User: The target is a DUF2834 domain-containing protein from Actinomycetota: MTQTISSHARKRRRTLWVMTVVGFFVPTAMFGKFFKDNGFGKDSWKKFGEQAAGNLPAAAILADAGLTANAFITWAAWDAHQNKIRGWWVVYPATFGVGICFGAPLYLLMREYKLGDAAFLPREAG
The starting design is a 63-residue minibinder: EDAEDELLEELDQIMQEFMQKIDELVDSDDDDFADKIVKFAKILKELMPKLQKSYIDFLKKLQ

The predicted pose of the binder on its target:
Amino acid sequence: MTQTISSHARKRRRTLWVMTVVGFFVPTAMFGKFFKDNGFGKDSWKKFGEQAAGNLPAAAILADAGLTANAFITWAAWDAHQNKIRGWWVVYPATFGVGICFGAPLYLLMREYKLGDAAFLPREAG
Amino acid sequence: EDAEDELLEELDQIMQEFMQKIDELVDSDDDDFADKIVKFAKILKELMPKLQKSYIDFLKKLQ
């Protein structure tokens, strides 16, 4: 299947790829350093949780990210059902394994490659 | 330019491979959801070095 993609589609792919790549590697590197410094045991996971929720500013950012992740995944589930994006479930391990900053753009990339410009057209009734 | 176009072509190929492998996971009747998560992680492990190489090669062309 060869297709000529629009300049808008090229821009969306370029942007989403940057977001997906940064969204994967930045949190992975930060988590990697934490667990390199602290080990991978149960105590390290407890320490991670205590640091992430250890003061109100940190806890507020964590709550913001978590509530946003829930909102995005809820929308993605319905969007995938409507657009027949069968692999949408990868948003769960991507989001909770790496971060919403990876899971969200990853889903949007998959959606972009499946739909392209069609994602921006009205759906037909019927 | 030409370097950006080459990067995007490589990224398109990586995404097509990724989506094909995910479709194969969806079609697998033998795997429960936990097994599919593990296989998803393996797919990422296979594709991330290719992604890194494509971006590194692109950045070298900008020098």
Where do they meet?

Reply: The binder's two helices lie across a mostly helical, hydrophobic target surface that includes W17, F24, F25, W89 and Y113, bordered by R10, R14 and R86. Every structure and binding change here is computed rather than measured. Each design mutates the template, meaning the best binder so far.

User: What does I22V/V26G/Q52A do to predicted affinity?

Reply: Raises it, so this becomes the template. In the first helix, V22 keeps target G87 and V90 and adds W89, while G26 gives up R86, which binder D23 now touches. In the second, A52 still meets target F25. Smaller side chains may let the helices settle closer.

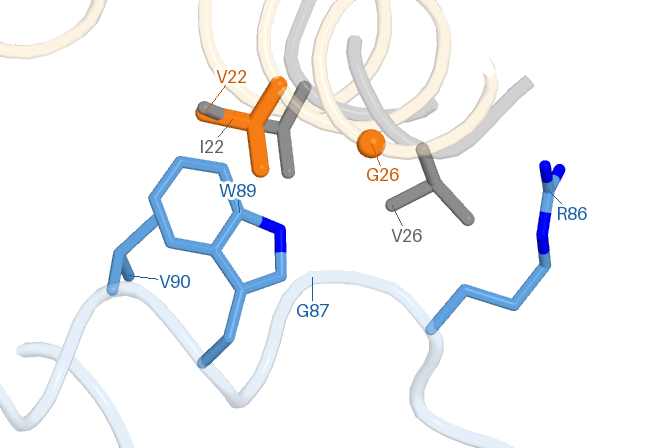
I22V and V26G near target R86, G87, W89 and V90, with old side chains gray, new ones orange and the target blue. In every panel, a dashed line is a polar contact in that particular model; the description keeps to bonds found in a majority of the models.

User: Does L11M/G26E/F40V show enhanced predicted affinity over the template?

Reply: No, diminished. M11 keeps target W17 and E26 gains a salt bridge to R86, but V40 cannot reach P93 and A94 as phenylalanine does. That lost packing may outweigh the new charge pair.

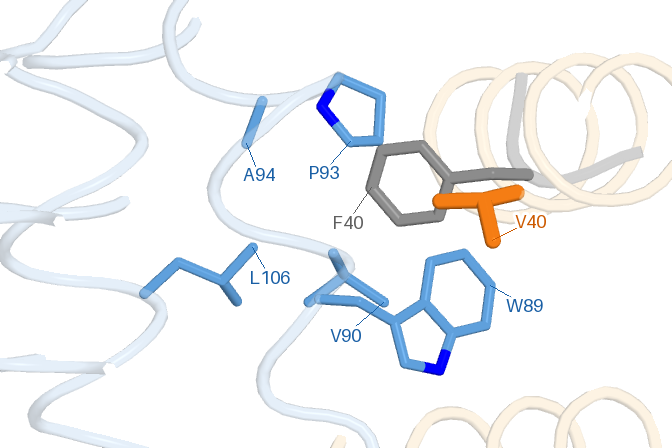
F40V beside target W89, V90, P93 and A94.

User: What happens to modelled affinity with L11E/D23M?

Reply: It falls sharply. E11 pairs with target R14, which loses its bridge to binder E4, and M23 moves from target R86 to M110. A carboxylate probably suits the ring of target W17 less than leucine does.

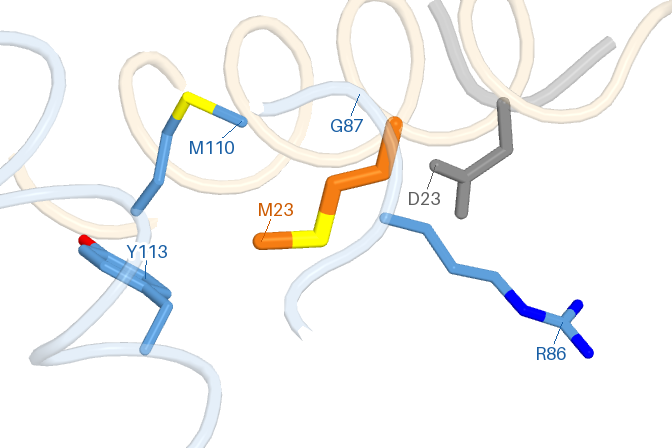
D23M among target R86, G87 and M110.

User: For predicted binding, is D12F/D27M/Y55Q an upgrade or a downgrade?

Reply: A large downgrade, with no reliable placement of the binder. In the template, D12 and D27 form salt bridges with target R13 and R86, and Y55 rests on V21. Any of these losses could contribute.

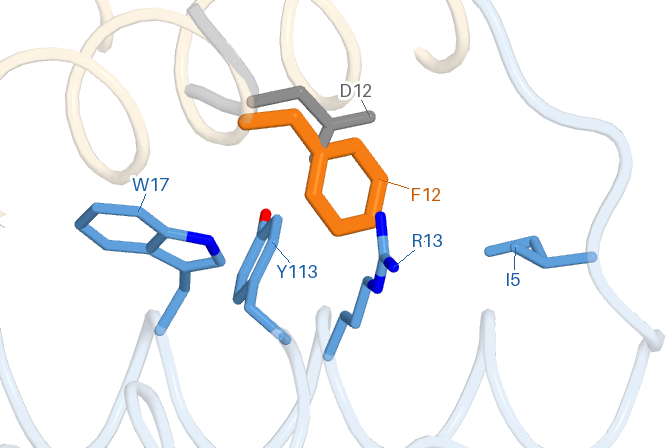
D12F overlaid on the template's pose, near target R13, W17 and Y113.

User: How does M15L/F40V affect the computed favourability of binding?

Reply: It goes down steeply. L15 retains methionine's target partners W17, L109 and Y113, but V40 holds only W89, and binder D12 loses its hydrogen bond to Y113. Both mutations may disturb the hydrophobic fit.

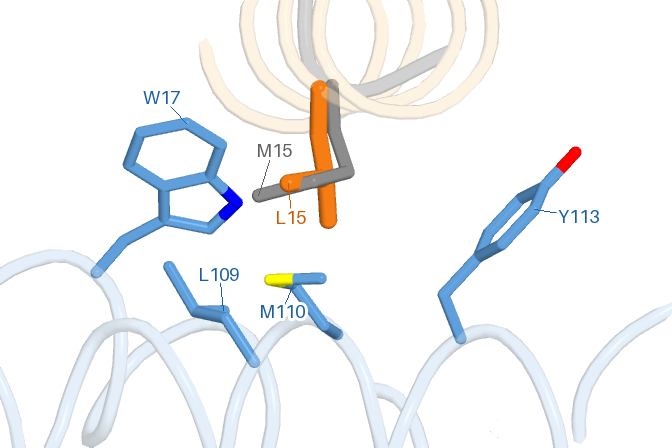
M15L among target W17, L109 and Y113.

User: True or false: Q16T/L25E/L44R strengthens predicted binding.

Reply: False; it gets much weaker, and the pose is uncertain. Q16 hardly meets the target, but L25 and L44 cover its W89 and F102. Charges on those aromatic patches are a plausible cause.

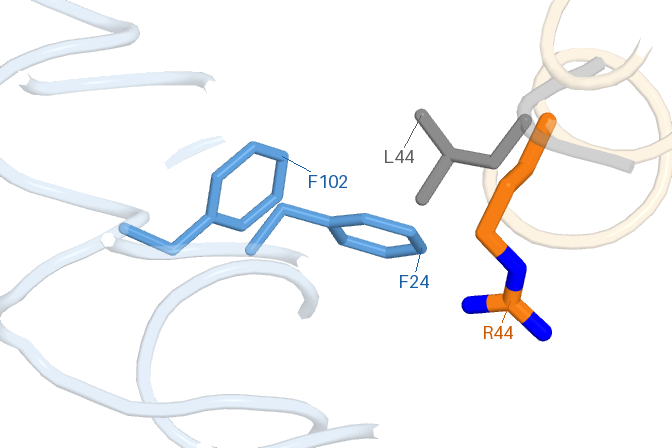
L44R near target F24 and F102.

User: What does E4M/D5N/F18K do to expected affinity?

Reply: Lowers it greatly, leaving no dependable pose. The mutations remove the acids paired with target R14 and R10, and put lysine where F18 lies against target L106 and M110. Either kind of change could hurt.

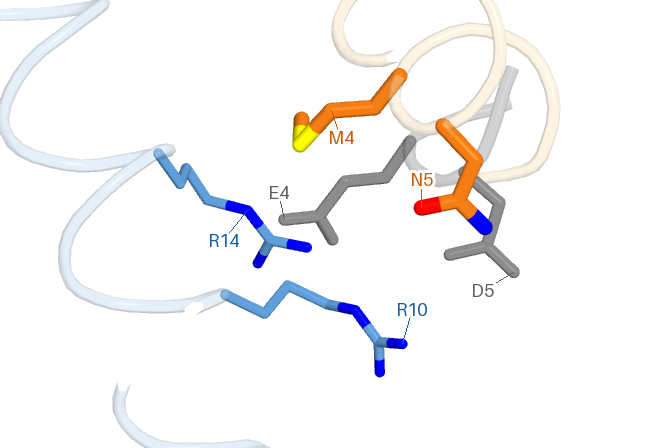
E4M and D5N near target R10 and R14.

User: Is predicted affinity enhanced in L11N/G26Q/K36Y?

Reply: No, greatly diminished. Polar N11 replaces leucine against target W17, and binder M15 slips off that ring. Q26 hydrogen-bonds to the backbone of target G87, but Y36 only grazes W89, where lysine packs. Poorer cover of these tryptophans may be responsible.

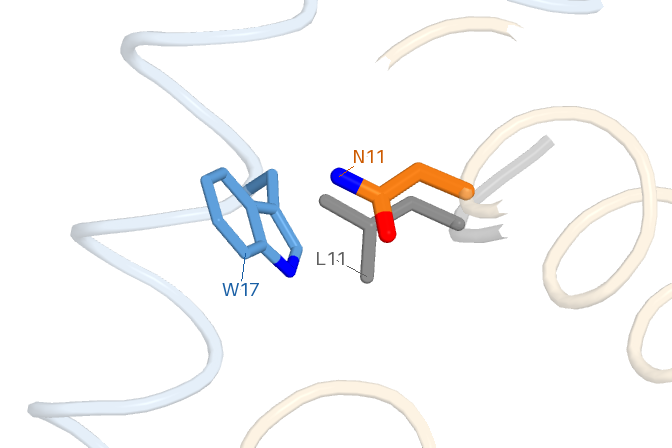
L11N beside target W17.

User: What happens to computed affinity with L25I/F40V/M48N?

Reply: It drops a long way. I25 keeps target W89, V40 again loses P93 and A94, and N48 sets a polar amide against F24 and F25. F40V recurs in weaker designs, though never alone.

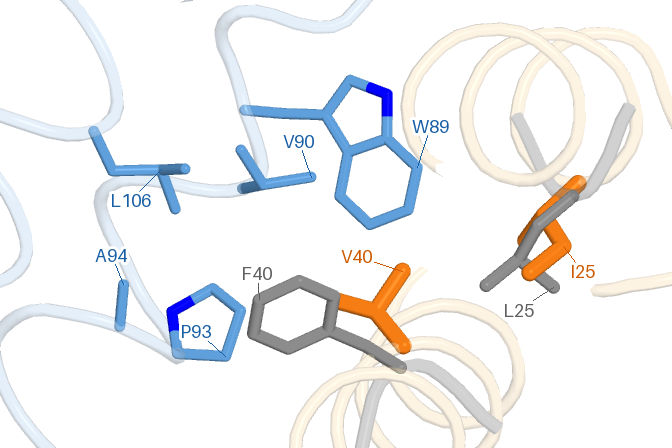
F40V and L25I near target W89, V90 and P93.

User: Is L8V/M15I/F18L a predicted upgrade or downgrade?

Reply: A severe downgrade. V8 leaves target R10, and I15 keeps methionine's partners. L18 loses target M110 and scarcely reaches L106, suggesting that this spot needs phenylalanine's bulk.

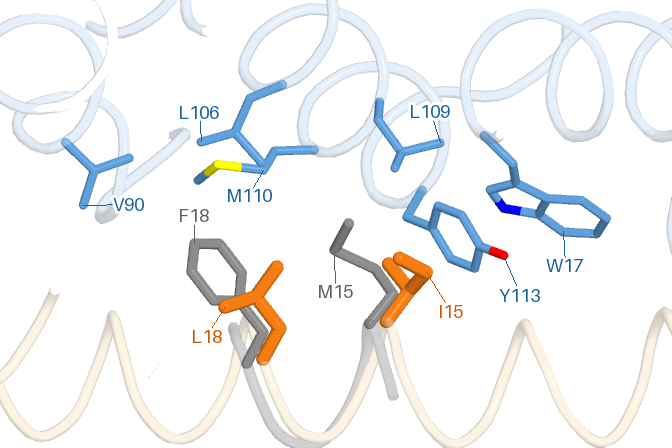
M15I and F18L near target W17, L106, L109 and M110.

User: How does L8D/L51V/F58Y affect the modelled favourability of binding?

Reply: It goes up, giving a new template. Where leucine leans on target R10, D8 forms a salt bridge with R14, plausibly a better match for this basic edge. V51 keeps target W17 and V21, and position 58 makes no lasting contact either way.

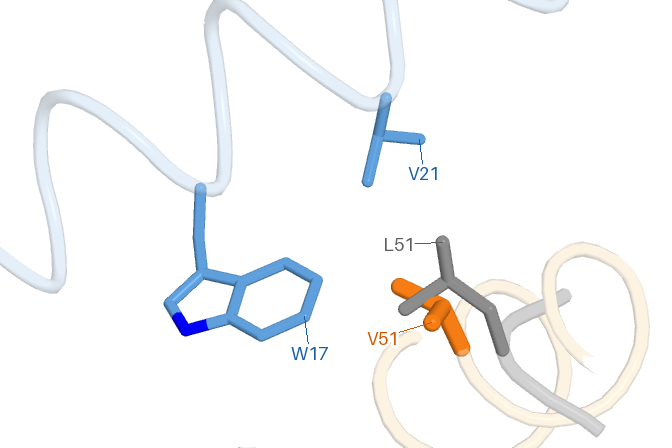
L51V beside target W17 and V21.

User: True or false: M15I/F33M/I37L improves predicted binding.

Reply: False; it weakens. I15 and L37 keep their target partners, while M33 loses only a faint contact with W89. The contacts offer little explanation.

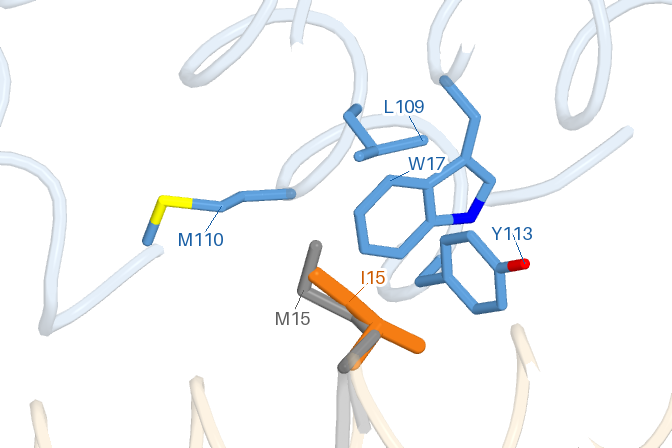
M15I among target W17, L109 and Y113.

User: What does D12V/V22M do to computed affinity?

Reply: Lowers it. V12 still touches target Y113 but gives up the hydrogen bond to it and the salt bridge with R13. M22 keeps target W89 and V90 but loses G87, so it may fit that corner less well than compact valine.

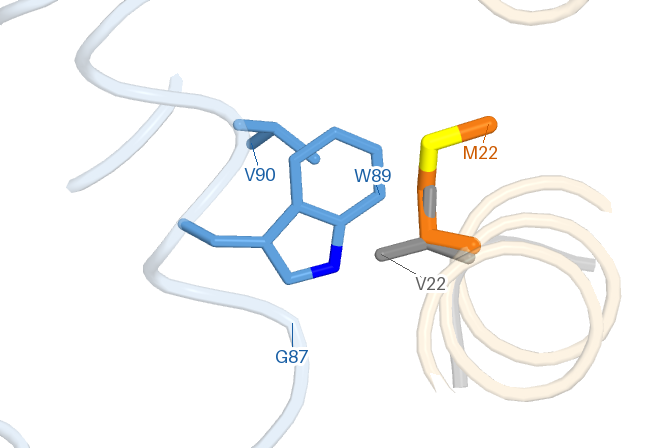
V22M near target G87, W89 and V90.

User: Does M19E/M48F enhance modelled affinity?

Reply: No, it is comparable, and the template stays. Position 19 remains marginal to the interface. F48 keeps target F24 and F25 and trades V21 for T20 and F102, so this patch seems to accept either large hydrophobic residue.

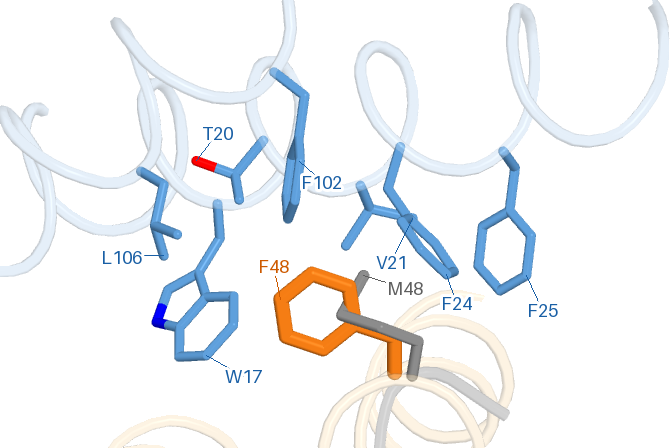
M48F near target T20, V21, F24, F25 and F102.

User: What happens to predicted affinity with D12A/Y55L?

Reply: It rises, and both mutations carry forward. A12 drops the bonds to target R13 and Y113, so these appear dispensable, and their loss alone is unlikely to explain D12V/V22M. L55 leaves target W17 but keeps V18 and V21, while binder M15 and M48 gain target M110 and F102. Less bulk may allow closer seating.

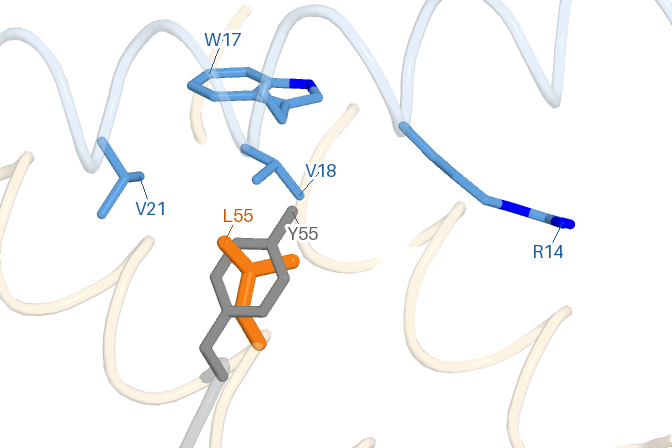
Y55L near target W17, V18 and V21.

User: Is M15I/V51L/L55Y an upgrade or a downgrade in the predictions?

Reply: A downgrade. I15 loses target W17 and M110. The restored L51 and Y55 both touch target W17 but lose V21, and a regained bridge from binder E4 to target R14 does not rescue the design. Flexible methionine may span its site better than branched isoleucine.

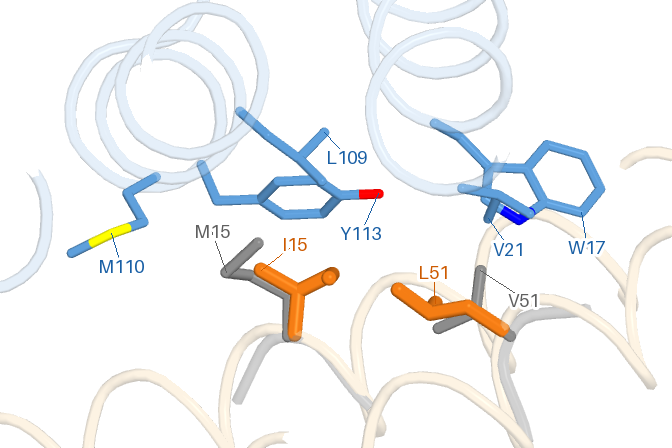
M15I and V51L near target W17, V21, L109 and M110.

User: How does E1S/D31L affect the expected favourability of binding?

Reply: It goes up, making this the template. Position 1 is at the binder's tip and 31 is in the loop between its helices. Neither holds a steady target contact before or after, so contacts do not explain the gain.

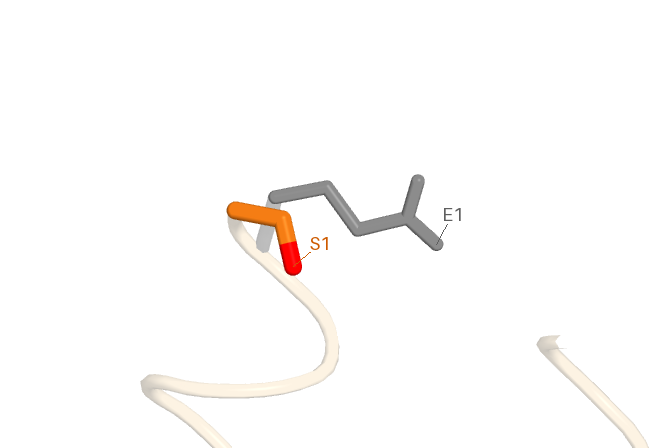
E1S, with no target residue close enough to show.

User: True or false: D5E/A52V strengthens modelled binding.

Reply: False; it is essentially unchanged, so the template stays. E5 loses aspartate's bridge to target R10. V52 packs against target F25, which alanine only brushes, but binder L44 and M48 shed some contacts. The gains and losses may cancel.

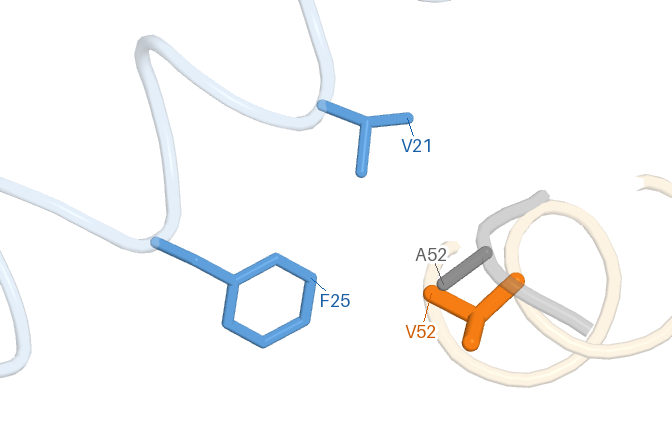
A52V beside target V21 and F25.

User: Which design is best overall?

Reply: The E1S/D31L design, which also carries I22V/V26G/Q52A, L8D/L51V/F58Y and D12A/Y55L. It is predicted to bind far better than the start, with a confidently modelled interface.

Its sequence is: SDAEDELDEELAQIMQEFMQKVDELGDSDDLDFADKIVKFAKILKELMPKVAKSLIDYLKKLQ

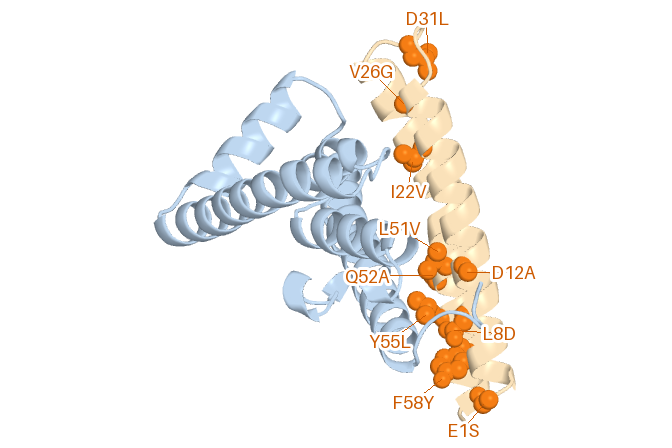
The final complex, with the target pale blue, the binder pale orange and side chains that differ from the start as orange spheres.

User: What does this target want from a binder?

Reply: The predictions favor a hydrophobic face with acidic ends, though grouped mutations leave each position's share uncertain. On the first helix, that means L11 and M15 against target W17, F18 against L106 and M110, and V22 and L25 against W89. On the second, it means F40 over target V90, P93 and A94, L44 against F102, and methionine or phenylalanine at 48 against F24 and F25.

Compact residues are favored around that core: alanine at 12, glycine at 26, and V51 and L55 over target V21. At the ends, binder D5 and D8 pair with target R10 and R14, and D23 and D27 with R86.

The predictions argue against shrinking binder F18 or F40, swapping M15 for leucine or isoleucine, and putting polar or charged residues at 11, 18, 25, 44 or 48. An added salt bridge does not appear to make up for poorer hydrophobic packing.